Mutating a minibinder against a helix-turn-helix protein

The target was a helix-turn-helix DNA binding domain protein from unclassified Zierdtviridae.

Target sequence: MTAPIQRPGLQTWKNAPRKPHRVMSLNVCVEPSSEGWAAYLTAYPSLDPIHVRSLDHVARAVRKHAADHTGRPIESYRIRKITVTIPRQES

Starting binder sequence: SIIEALKKAISDFEKKLRELIEEAMEASKSGPEAQEELIKKIKKLADELLEVMQEYQEEEDEELSESN

Computed backbone of the complex, before any changes:
Amino acid sequence: MTAPIQRPGLQTWKNAPRKPHRVMSLNVCVEPSSEGWAAYLTAYPSLDPIHVRSLDHVARAVRKHAADHTGRPIESYRIRKITVTIPRQES
Amino acid sequence: SIIEALKKAISDFEKKLRELIEEAMEASKSGPEAQEELIKKIKKLADELLEVMQEYQEEEDEELSESN
Repeated sequence: MTAPIQRPGLQTWKNAPRKPHRVMSLNVCVEPSSEGWAAYLTAYPSLDPIHVRSLDHVARAVRKHAADHTGRPIESYRIRKITVTIPRQES
Repeated sequence: SIIEALKKAISDFEKKLRELIEEAMEASKSGPEAQEELIKKIKKLADELLEVMQEYQEEEDEELSESN
């Protein structure tokens, strides 16, 4: 005797046309390196970090990385949070 | 152009972040209070960078959709 409100047949994002109001948020953690930055997606901890030489490349690189993993277009992803990791200094 | 200005802003934030991160790593040798202050500055700067990066994403996406 449940009357759930849902639209399962209308919510198929795998082949949906591109729509500007469907955006997936990415939380990114960046760590400095000698050649630039290592960036990784906290929601996808099994994915290898992306290495970029500068932070102006991070947004597109991590969005492409997520898109390649999920099979969705890169336009579906935006960065919503950046966390900076400070490397531990050994003696 | 707007995109080049946003890239420049991101590059400026990147340089400041690198400097603060290096200072925070050095400050750990002097005591935890100095490092904590630098970590707060890094976090605030990262939040400001995020806003510029989000504008950059929007501009790139609009440029691609206007390629018709």

Every structure and binding outcome described here was predicted by computation, not measured.

The first design made I39K+L50I+Q54R+Q57N in the binder, whose original residues touched target I86, I79 to I82, A59 and R63. Predicted binding was essentially unchanged, so the starting binder remained the parent. Binder K39 and I50 preserved the packing, while R54 sat near the like charge of target R78, a cost perhaps offset by a hydrogen bond from binder N57 to target R63.

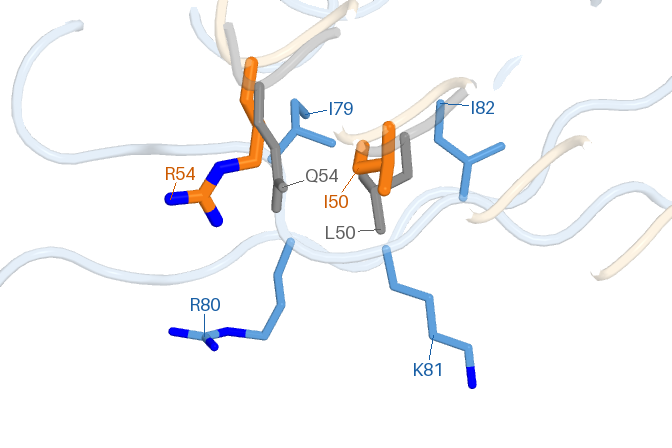
L50I and Q54R, with old side chains gray, new ones orange and target I79 to I82 blue. These views use one predicted model apiece and draw its polar contacts as dashes; only those that persist from model to model count as bonds in the text.

E14Q+L50F+Y56Q+D61L changed residues contacting target W37, S54 to D56, I79 to I82 and R63. Predicted affinity was compromised. Binder Q14 added a hydrogen bond to target S54, but salt bridges to target R60 and R63 disappeared, which may have mattered more.

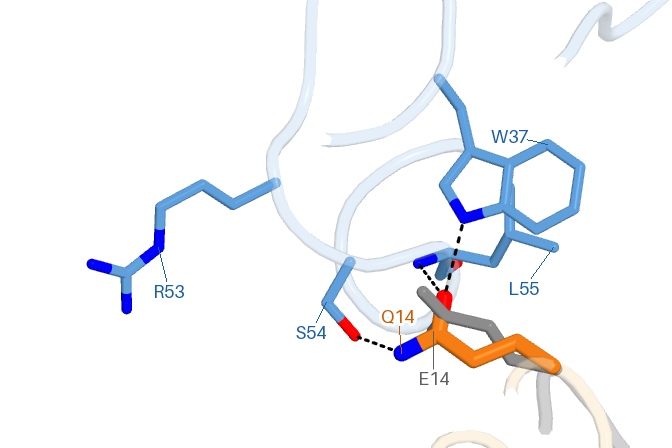
E14Q beside target W37, S54 and L55.

In E14D+R18M+Q57L+E58N, the old arginine had bonded to the backbone of target S33 and G36, and binder E58 had paired with target R78. For modelled binding, the set was detrimental. Binder D14 and L57 kept their contacts, so losing those backbone bonds and the charge pair was the likelier cause.

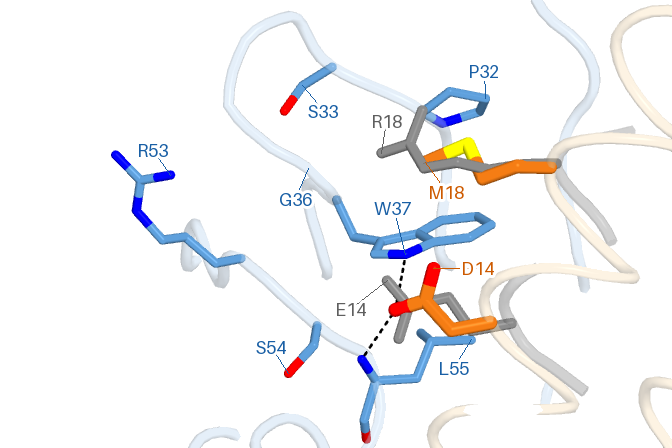
E14D and R18M near target S33, G36, W37 and L55.

I10L+S11R+E14S+L50N altered residues lying against target W37, S54 to D56 and I79 to I82, plus a serine with no steady partner. With these in place, predicted binding rose, and this design became the parent. Binder R11 formed a salt bridge with target D56, S14 added a hydrogen bond to target S54, and N50 bonded to the backbone of target I82. Satisfying these polar groups probably helped, though no mutation was tested alone.

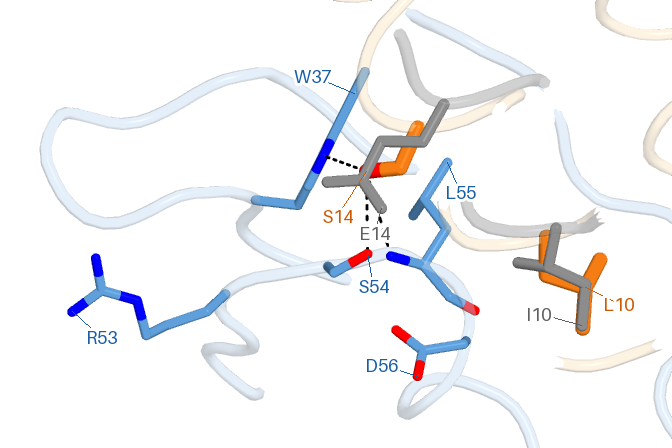
E14S and I10L with target W37 and S54 to D56.

N50Y+E58D+E60I+D61L replaced that asparagine and the acids facing target R60, R63 and R78. It greatly weakened predicted binding. Binder Y50 bonded to target R80 instead of I82, and although binder D58 paired with target R78, the hydrophobic residues at 60 and 61 could form no salt bridges. Both losses plausibly contributed.

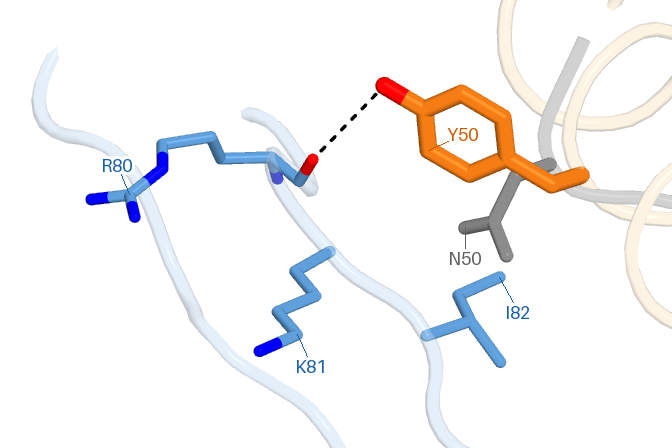
N50Y against target R80, K81 and I82.

I21F+L49M+Q57M+E60D included the isoleucine nestled among target P32, W37, V84 and I86, and a glutamine bonded to the backbone of target I79. The computed change in binding was a decrease. Binder F21 reached target P87 but left W37 and V84, suggesting a poorer fit for the ring, and binder M57 lacked the backbone bond.

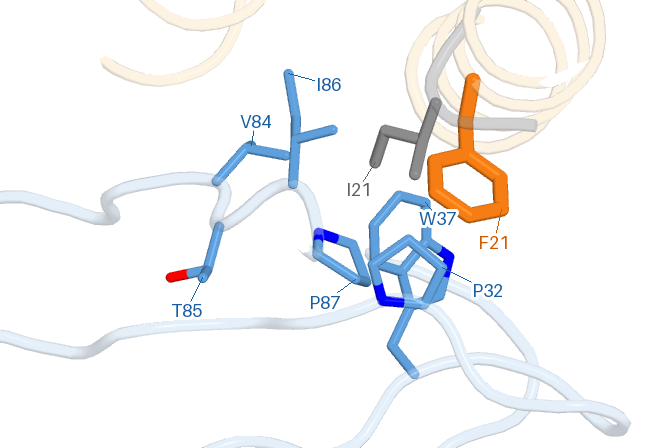
I21F among target P32, W37, V84 and I86.

M25Y+K29S+L49F+Q57M changed the same glutamine, a lysine without steady contacts, and residues touching target I82, P87 and Q89. Expected affinity was reduced. Both new rings added contacts, but methionine again gave up the bond to target I79, a possible shared cause.

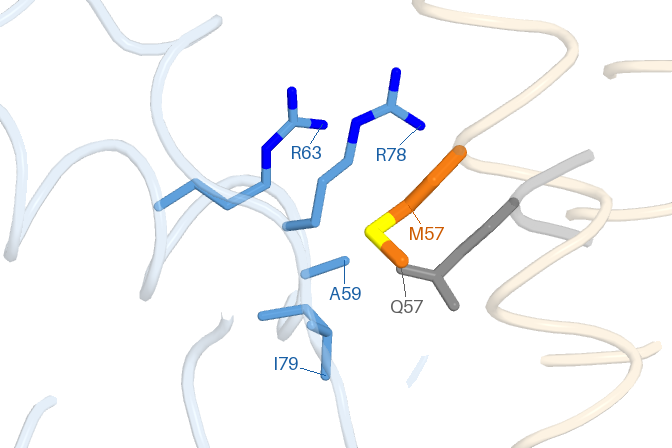
Q57M near target A59, R78 and I79.

I21L+N50S+M53R+Q54E replaced residues that packed around target W37 and I82 or bonded to the backbone of target I79, R80 and I82. As far as predicted binding went, it was severely detrimental. No reliable placement of the binder emerged, leaving no contacts to explain why.

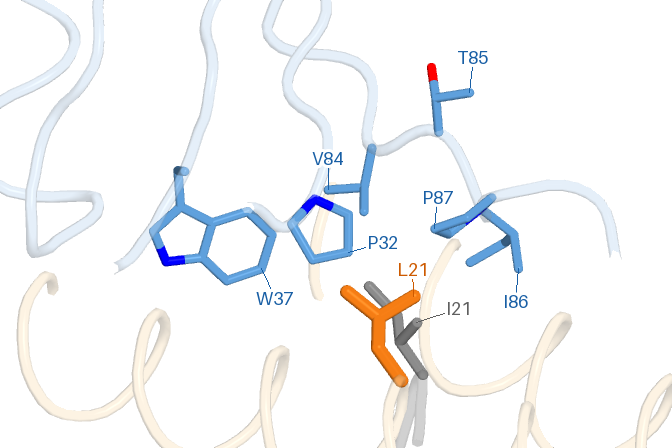
The site of I21L, with target P32, W37, V84 and I86.

L10S+R11K+R18N+E58K involved the arginines that held target D56 and the backbone of target S33 and G36. With these mutations, modelled binding fell sharply. Binder K11 kept its charge but lost the salt bridge, and N18 reached only target W37. Arginine's reach probably mattered at both sites.

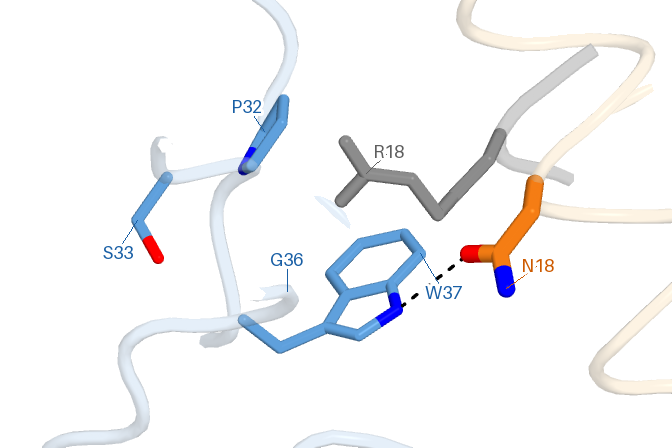
R18N beside target S33, G36 and W37.

L17I+S28R+I39V+L49Y changed residues resting on target W37, I86 and I82, and a serine that grazed target Q89. The combination strengthened predicted binding and became the parent. Binder R28 bonded to the backbone of target P87, while binder Y49 lay across target L55 and I82 and bonded to the L55 backbone. Since binder I17 and V39 simply kept their partners, the new bonds offered the likeliest explanation.

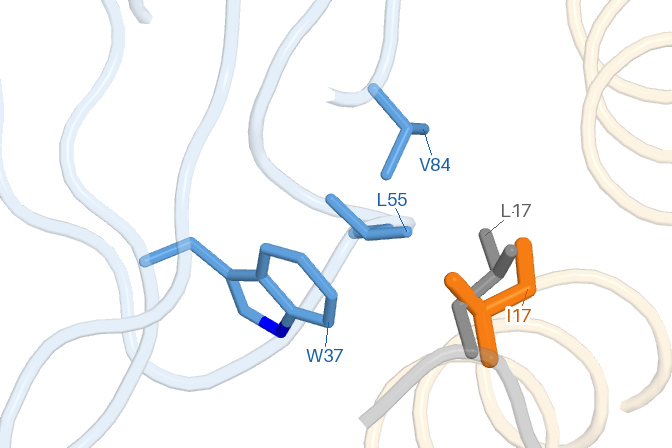
L17I with target W37, L55 and V84.

L10V+S14A+A24E+E60D included the serine bonded to target W37, S54 and L55, and the glutamate paired with target R60. The predicted change in binding was a large decrease. The binder shifted, probably in part because alanine had no hydroxyl for those bonds and the shorter aspartate lost its partner.

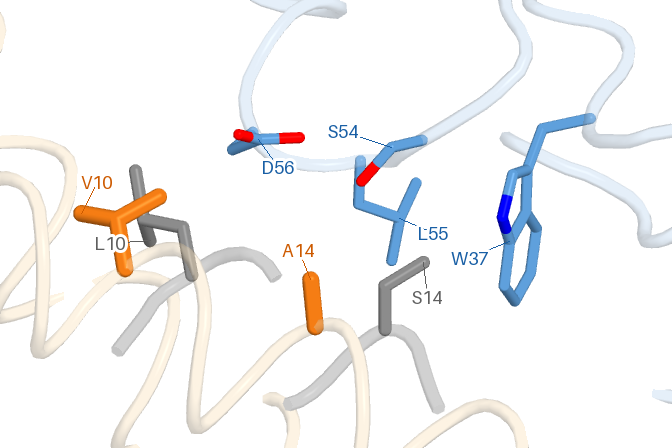
S14A and L10V near target W37 and S54 to D56.

S14A+A24P+Q57E+S65R changed that serine, the glutamine on target I79 and two residues without steady contacts. Computed affinity was badly compromised, and no dependable bound arrangement was found. Proline may have disrupted the first helix, compounding the missing hydroxyl.

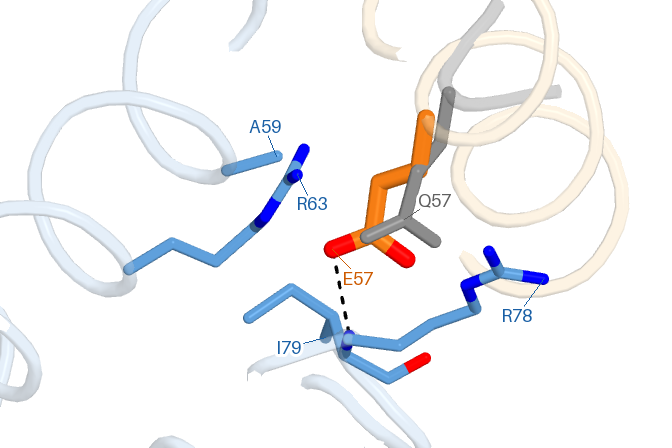
The site of Q57E, with target R63, R78 and I79.

In K7S+I17V+D61E+N68T, the old isoleucine touched target W37 and the aspartate paired with target R63, while the others made little contact. For binding, the set was predicted to be very detrimental. Binder E61 switched to target R78, and binder A46 and N50 lost packing on target V84 and I82. Other contacts were gained, however, so the size of the drop remained unexplained.

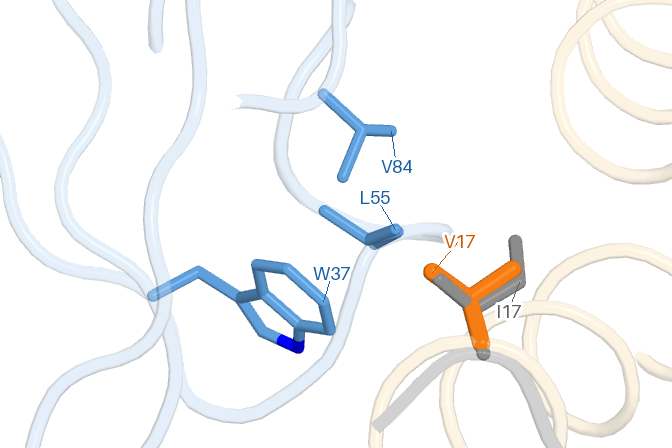
I17V among target W37, L55 and V84.

R18E+M25L+N50L+Q54Y replaced a methionine on target P87 and residues bonded to the backbone of target S33, G36, I79, R80 and I82. With these in place, expected binding fell steeply. The binder could not be positioned with confidence, perhaps because the new side chains could not reproduce those bonds.

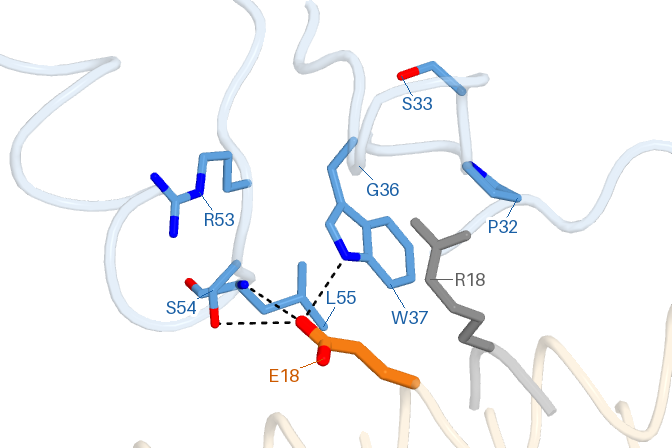
The site of R18E, with target S33, G36 and W37.

L10P+I17V+A46E+E60K altered contacts with target D56, W37, V84 and R60, respectively. It weakened modelled binding greatly. Binder E46 gained a bond to the backbone of target V84, but salt bridges to target D56 and R60 vanished. Proline likely strained the helix, and lysine brought the same charge as the target arginine.

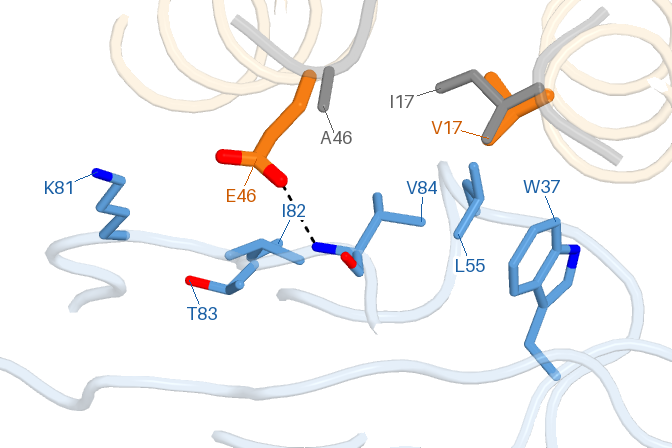
I17V and A46E near target W37, T83 and V84.

S14M+Y49V+N50I+M53L exchanged residues bonded to target W37, S54, L55 and I82, and a methionine on target A59, I79 and I82. Computed binding showed a large decrease. All four replacements still packed, but the hydrogen bonds were gone, suggesting that hydrophobic contact alone was insufficient.

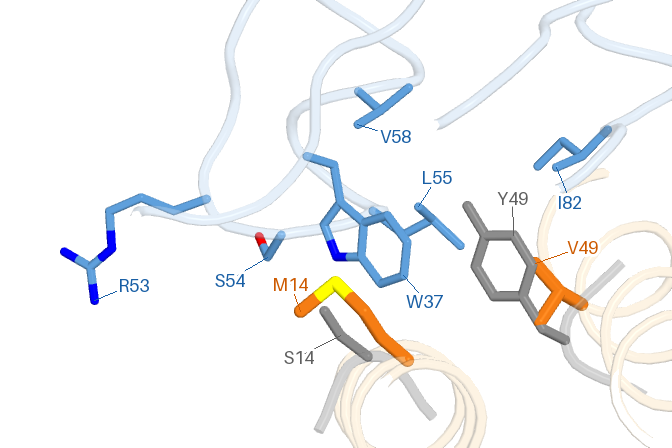
S14M and Y49V with target W37, S54, L55 and I82.

R28I+Y49W+N50Q+E60Y changed the partners of target P87, L55, I82 and R60. Predicted affinity was heavily compromised. The binder moved, and although its Q50 and Y60 made hydrogen bonds, the backbone bonds to target P87 and L55 and the R60 salt bridge were lost, plausibly loosening several anchors at once.

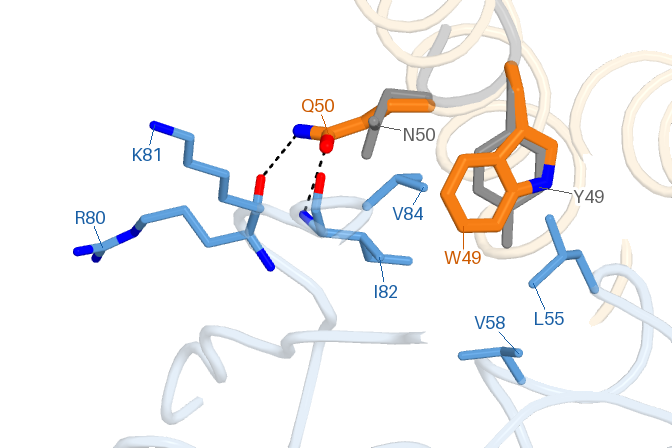
Y49W and N50Q against target L55, R80 to I82 and V84.

R11M+S14T+N50D+N68L altered the binder's free end and residues bonded to target D56, W37, S54, L55 and I82. For modelled binding, it was strongly detrimental. Salt bridges to target K81 appeared, but apparently could not make up for the lost salt bridge to target D56 and hydrogen bond to target W37.

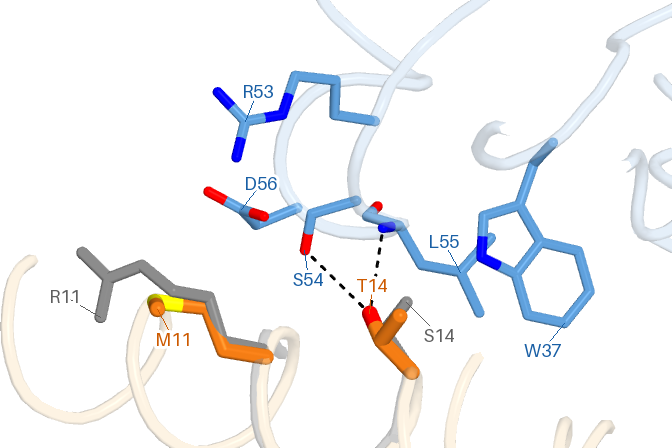
S14T and R11M beside target W37 and S54 to D56.

The best design overall combined I10L+S11R+E14S+L50N with L17I+S28R+I39V+L49Y. It was predicted to bind better than the start, with a confidently modelled interface.

Final binder sequence: SIIEALKKALRDFSKKIRELIEEAMEARKSGPEAQEELVKKIKKLADEYNEVMQEYQEEEDEELSESN

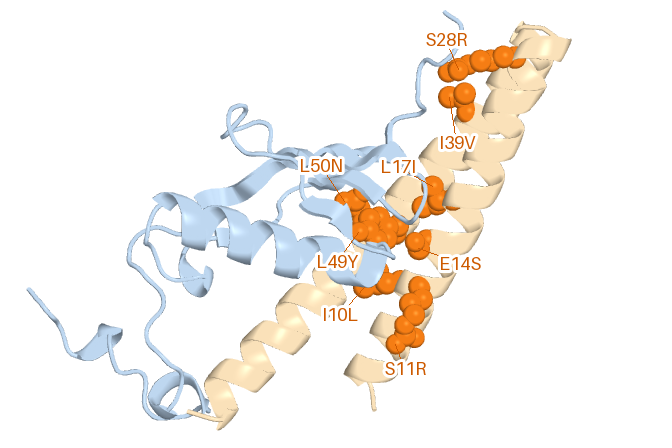
The final complex, with the target pale blue, the binder pale orange and mutated side chains as orange spheres.

The predictions favored hydrogen bonds to the target's exposed backbone, arranged around hydrophobic packing, although grouped mutations left each position's role an inference. On the binder's first helix, that meant arginine at 11 for target D56, a small serine at 14 for target W37, S54 and L55, and long arginines at 18 and 28 for the target's loops. Isoleucines at 17 and 21 covered target W37.

On the second helix, they favored tyrosine at 49 for target L55, methionine at 53 for packing, amides at 50, 54 and 57 along the target's I79 to I82 strand, and acids at 60 and 61 facing target R60 and R63. They argued against putting proline in a helix, placing a bulky ring at 21, giving up those salt bridges, or trading backbone-bonding side chains for purely hydrophobic ones.